# Side-chain swaps in a minibinder against a Hymenobacter META domain-containing protein

Target sequence, possibly a single domain of the Hymenobacter META domain-containing protein: MRLPFYSASAALCLLTASLLPGCIHPVEDEPRPAEPPLLDTRWQLTILGTTPVSEMPNFFAKPDFQLSTGTGRLMAHAYCNGIGGAFTTAAENKLSFDQLTVTLATCEDDATGFENNYFMALRATRRFLVLDSTLRLFDDTNPEPVAYFRVAR

Starting minibinder, 64 residues: GLETIYFDSKNISFQDLLNLLSFIAKKVKEKDGEVEVKEISDNELLATIKTPKGKKEILIKIIQ

Modelled complex:
């Protein structure tokens, strides 16, 4: 047998909260799992251009990406080098980076090409989309994403 | 001091330049050095080379 509890009970609960321990808000189940926010989420790179990161042998680095509201800074780890910079967001999912920096330490194997391509993808970024807990970055002209990420675990 | 060098965009792309700097960084590493690249603008980047003997900065401008 189902209980007929409504959002109106939530408003009444505010008026009588001191009388009821643990005021229940069934409405709290109404928020669908929201997409992770672009900002302050650590994102793990899954595809760069058309190349899945998982297809790189011995690639135990977990390339990542994070935009910090506290610093206004992009922080990303490629393979053995880091990428930093400033970011700007605007309406209509606009996202761009400036003052990008990258270290050019010599990495094991052929990771230099990957790291430079990752830097170039960030440099080219002009828009984003968060969908199904994935982050997709886009340049200004290509309808396909330049990079795909999932929430880091 | 700061040195400035110029490239013509008809002869070299930003990607080509980054790849070249990565190659140079490999040679700098052989001398216990490091290279960092910073994009100043769409057509300017700053390469910072650090070795045990000191630091050198090279501003690279791509002529459009």
């Amino acid at each position: 047998m189902r209980l007929p509890f409504y959002s109106a009970s939530a408003a009444l609960c505010l008026l009588t909260a001191s009388l009821l321990p643990g005021c229940i808000h069934p409405v709290e189940d109404e928020p669908r799992p929201a997409e992770p926010p672009l900002l302050d989420t650590r994102w793990q790179l899954t595809i760069l251009g058309t190349t899945p990161v998982s297809e790189m042998p011995n690639f135990f680095a977990k390339p990542d990406f994070q935009l910090s509201t506290g610093t206004g800074r992009l922080m990303a780890h490629a393979y053995c080098n880091g990428i930093g910079g400033a970011f700007t967001t605007a309406a209509e999912n606009k996202l761009s980076f400036d003052q990008l920096t990258v270290t050019l330490a010599t990495c094991e194997d052929d990771a230099t090409g990957f790291e430079n391509n990752y830097f170039m993808a960030l440099r080219a970024t002009r828009r984003f989309l968060v969908l199904d807990s994935t982050l997709r970055l886009f340049d200004d002209t290509n309808p396909e994403p330049v990079a795909y990420f999932r929430v880091a675990r | 001091g700061l040195e400035t060098i110029y490239f013509d965009s008809k002869n070299i792309s930003f990607q080509d330049l980054l790849n070249l700097l990565s190659f140079i960084a490999k040679k700098v590493k052989e001398k216990d050095g490091e290279v960092e690249v910073k994009e100043i603008s769409d057509n300017e980047l700053l390469a910072t080379i650090k070795t045990p003997k000191g630091k050198k900065e090279i501003l690279i401008k791509i002529i459009q």

The target site comprised strand residues T101, V102 and T103, loop residues Q99, L100, L104 and T106, and helical residues T112, N116, N117, F119, M120 and R123. Helix 1 of the binder faced the helical part and reached L104, while strand 2 ran alongside L100 to L104. Below, residues numbered 99 and above are the target's, and the rest are the binder's.

All structures and effects came from computation, and none was measured by experiment. Each variant was compared with the parent sequence, the best design at that point.

## Helix 1 and the strand pairing

L18H was strongly disfavored by the calculation. L18 had rested against target N116 and F119, and with histidine no reliable complex was modelled. A polar, rigid ring probably fitted poorly where a nonpolar side chain had met the target's phenylalanine.

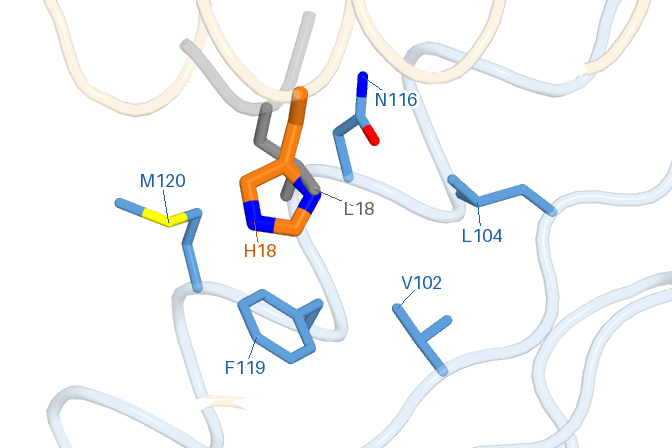
L18H, with the old side chain in gray, the new one in orange, and target V102, L104, N116, F119 and M120 in blue. Each close-up shows one of several predicted models, with close polar atoms joined by dashes; the text follows the consensus of the predictions, so the two can differ.

The calculation favored E34T, which entered the parent sequence. Neither residue at this strand 2 position kept a consistent contact with the target, so the contacts did not explain the gain. Threonine's general preference for β-strands may have helped.

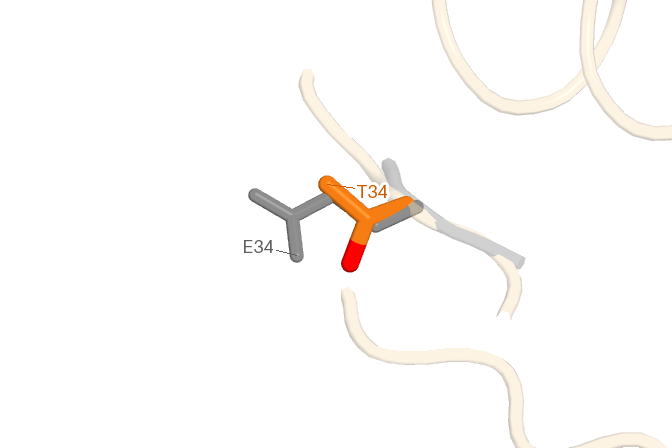
E34T, with no target residue near enough to be drawn.

E39H, further along strand 2, was heavily disfavored. E39 had made a backbone hydrogen bond with target L100, touched L100 and R123, and formed a salt bridge with R123. The histidine variant could not be placed with confidence, plausibly because it lacked a negative charge to pair with the arginine.

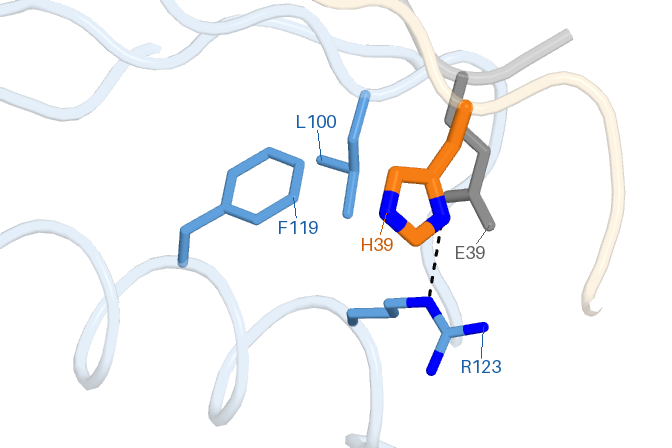
E39H with target L100, F119 and R123.

V37A was favored and carried forward. Alanine kept the backbone hydrogen bond with target V102 but gave up valine's contact with L104. That contact was evidently dispensable, and a smaller side chain may have let the paired strands settle more easily.

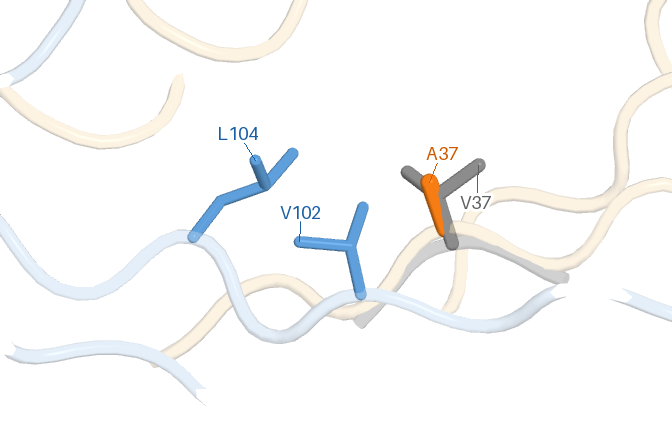
V37A with target V102 and L104.

The calculation strongly disfavored L21Y in helix 1. L21 had only grazed target L104, yet the tyrosine variant had no dependable binding mode. The larger ring may have crowded the interface or the binder's own core.

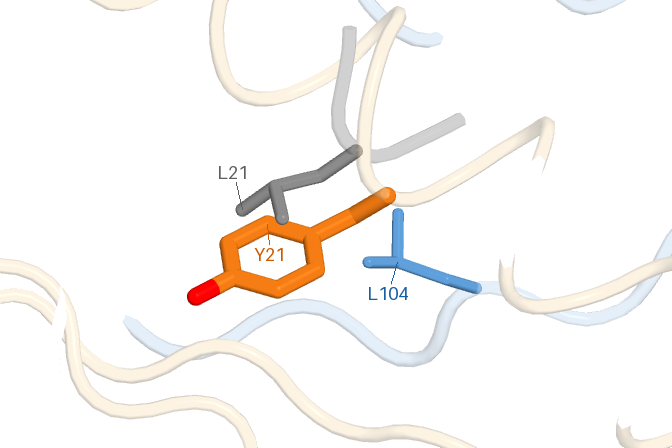
L21Y with target L104.

E39P was also disfavored by a wide margin. The modelled complex became uncertain, where glutamate had supplied a backbone bond to target L100 and a salt bridge to R123. Like histidine, proline offered no negative charge, and its lack of a backbone NH may also have disrupted the strand pairing.

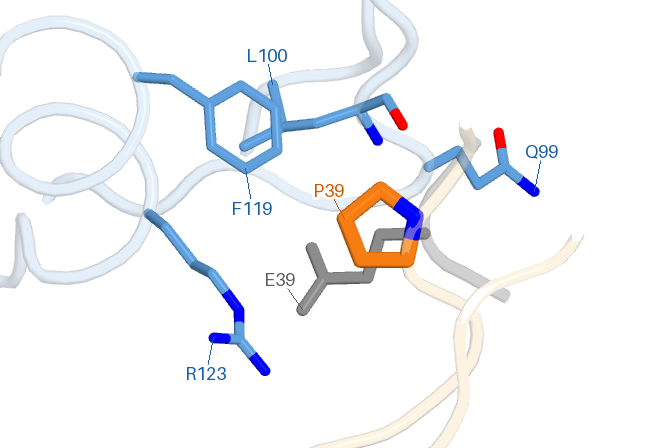
E39P with target Q99, L100, F119 and R123.

## The periphery of the interface

F14G was strongly disfavored. In helix 1, F14 had covered target F119, M120 and R123, whereas glycine made no lasting contact, and neighboring Q15 lost its contact with M120. Removing the side chain probably left this patch exposed and may have loosened the helix.

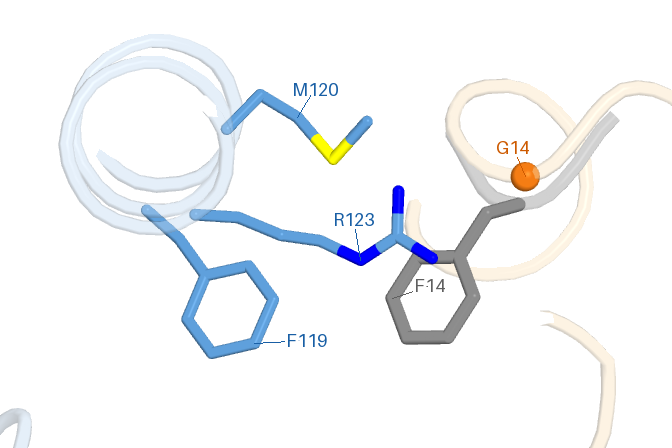
F14G with target F119, M120 and R123.

The calculation was indifferent to L45M, and the swap was not kept. In this parent sequence, neither leucine nor methionine at this strand 3 position engaged the target consistently, which fitted the neutral result.

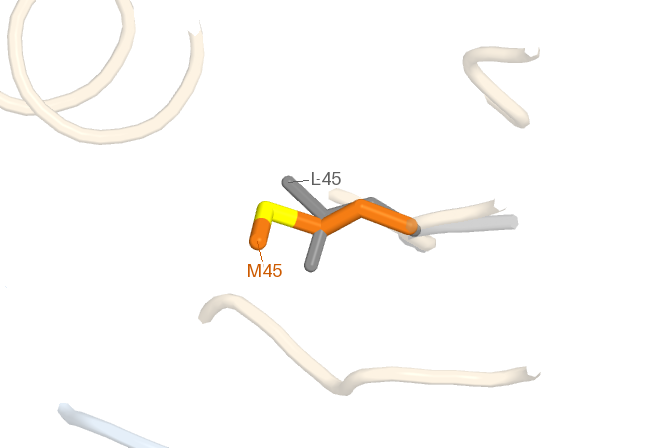
L45M, with no target residue within drawing range.

A25Q was heavily disfavored. A25 in helix 1 had sat against target L104, and glutamine left the binder without a credible placement. A space suited to a methyl group probably could not accept a longer, polar side chain.

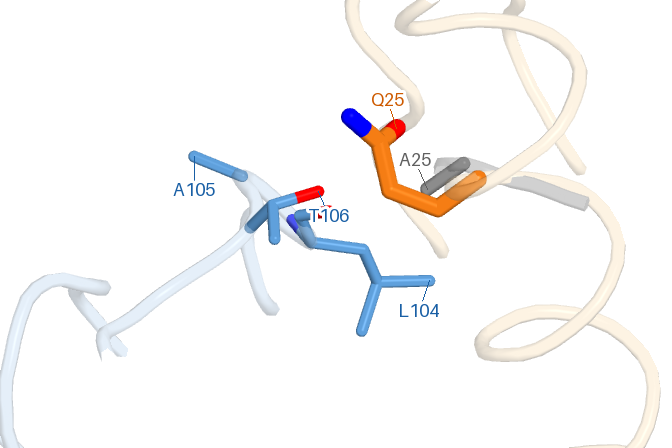
A25Q with target L104, A105 and T106.

V35M was neither favored nor disfavored, so valine stayed. Both residues made the backbone hydrogen bond with target L104 and lay against it, suggesting that either nonpolar side chain could serve here.

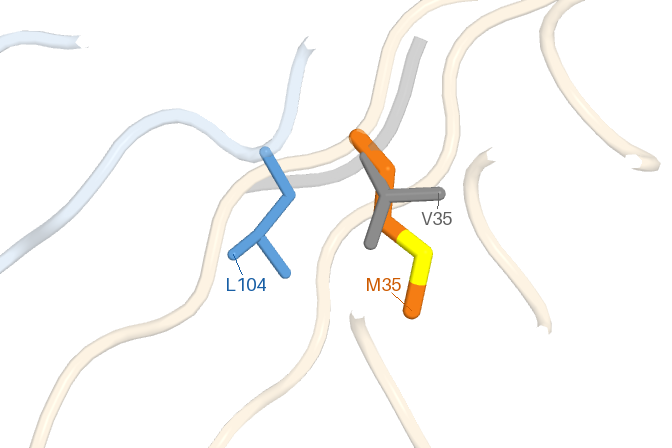
V35M with target L104.

Q15K made no appreciable difference and was not retained. Lysine preserved glutamine's contact with target M120 and added a hydrogen bond to N117. A bond at the edge of an interface competes with water, which may explain why it brought no net gain.

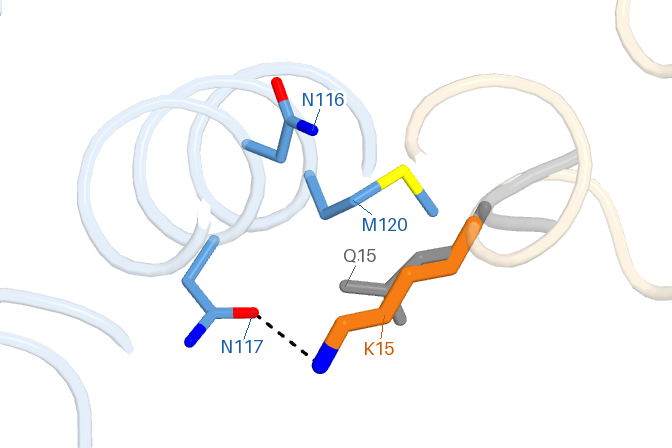
Q15K with target N116, N117 and M120.

## The arginine region and neighboring contacts

F14M and E39D, made together, were favored by the calculation, and both joined the parent sequence. M14 still touched target M120 and R123 but lost phenylalanine's contact with F119. D39 kept the backbone bond with L100 and the salt bridge with R123, and also leaned against L100. Nearby, the backbone of S41 gained a hydrogen bond to R123.

The shorter acid may have drawn this end of the strand closer to the arginine, while methionine retained nonpolar bulk that glycine had lacked. Neither swap was tried alone, so the gain could not be assigned to either.

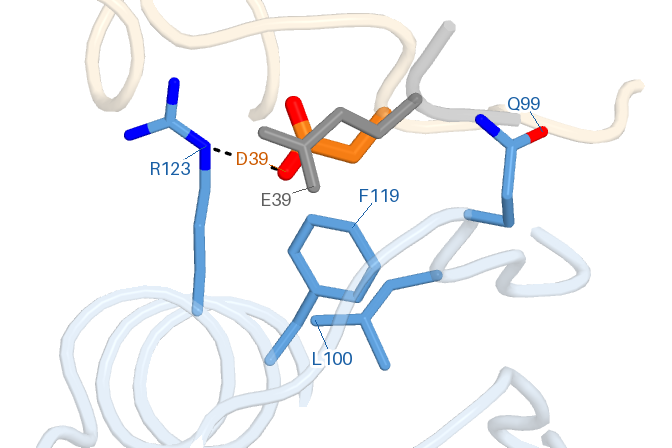
E39D with target Q99, L100, F119 and R123.

On this updated parent sequence, V35M was again neutral and was not adopted. The backbone bond and nonpolar contact with target L104 persisted, while binder K38 lost its contact with T101. The longer side chain appeared to be tolerated without offering any advantage.

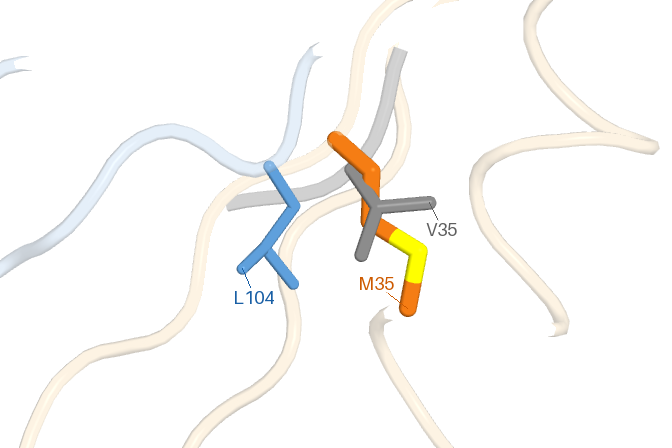
V35M in the updated parent sequence, with target L104.

Q15K, also repeated, left the result essentially unchanged, and glutamine remained. Lysine once more touched target M120 and added a hydrogen bond to N117, with no predicted benefit in this background either.

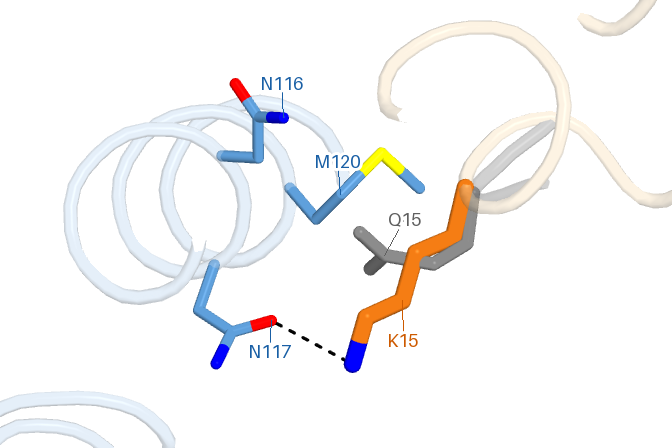
Q15K in the updated parent sequence, with target N116, N117 and M120.

L45M was favored on this parent sequence and was kept. Leucine had made no stable target contact, whereas methionine now brushed F119, and M14 lost its contact with M120. Because L45M had been neutral before the swaps at 14 and 39, its value appeared to depend on them. Methionine may have reached into space vacated by F14, although so light a contact was only a tentative explanation.

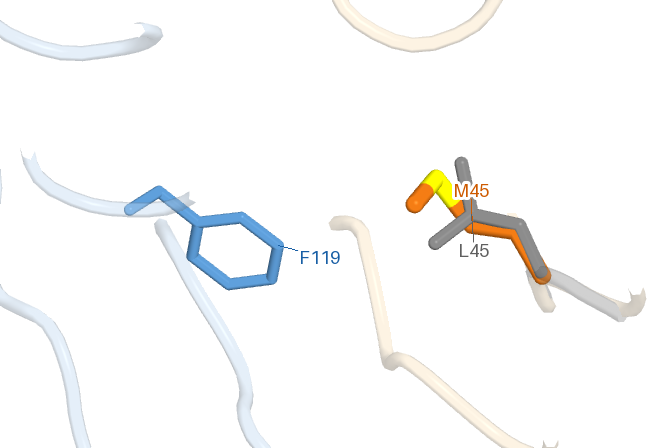
L45M with target F119.

The calculation disfavored L18V, and leucine was retained. L18 had by then contacted target N116, F119 and M120. Valine kept N116 and F119 but lost M120, and firmer contact between M45 and F119 did not compensate. Valine's shorter reach and lower helix propensity were plausible causes. The penalty was smaller than for histidine, consistent with a position that preferred a nonpolar residue of leucine's size.

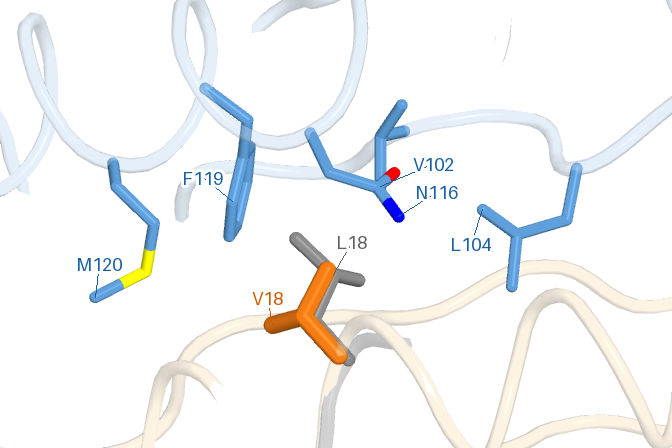
L18V with target V102, L104, N116, F119 and M120.

## The complete interface

The best design carried F14M, E34T, V37A, E39D and L45M. It was strongly favored over the starting design, and its interface was predicted with confidence.

Final sequence: GLETIYFDSKNISMQDLLNLLSFIAKKVKEKDGTVEAKDISDNEMLATIKTPKGKKEILIKIIQ

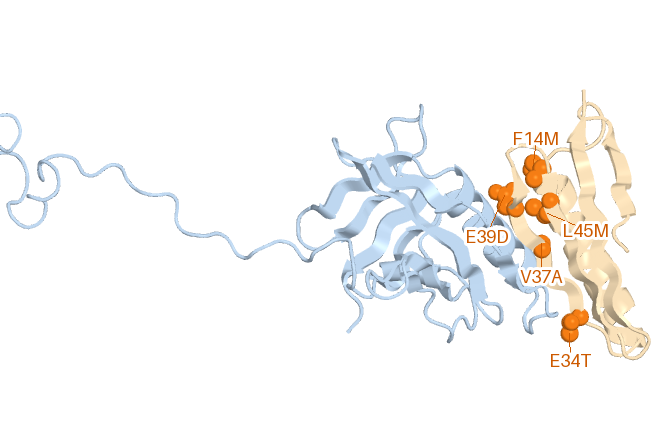
The final complex, with the target in pale blue, the binder in pale orange, and side chains that differ from the start as orange spheres.

The predictions favored a binder that paired its strand 2 backbone with the target, through position 35 with L104, 37 with V102 and 39 with L100. Valine or methionine served at 35, and alanine was preferred to valine at 37. Position 39 called for an acidic residue facing target R123, which also took hydrogen bonds from the backbone at 41 and 42. Threonine at 34 helped without a consistent target contact.

In helix 1, the predictions favored leucine at 18 against target N116, F119 and M120, alanine at 25 against L104, and a substantial nonpolar side chain at 14 beside R123. N19 and S22 hydrogen-bonded to target N116 but were never varied. Methionine at 45 in strand 3 helped only once M14 and D39 were present, and lysine at 15 added nothing despite its extra hydrogen bond. The calculation weighed against histidine or valine at 18, tyrosine at 21, glutamine at 25, glycine at 14, and histidine or proline at 39.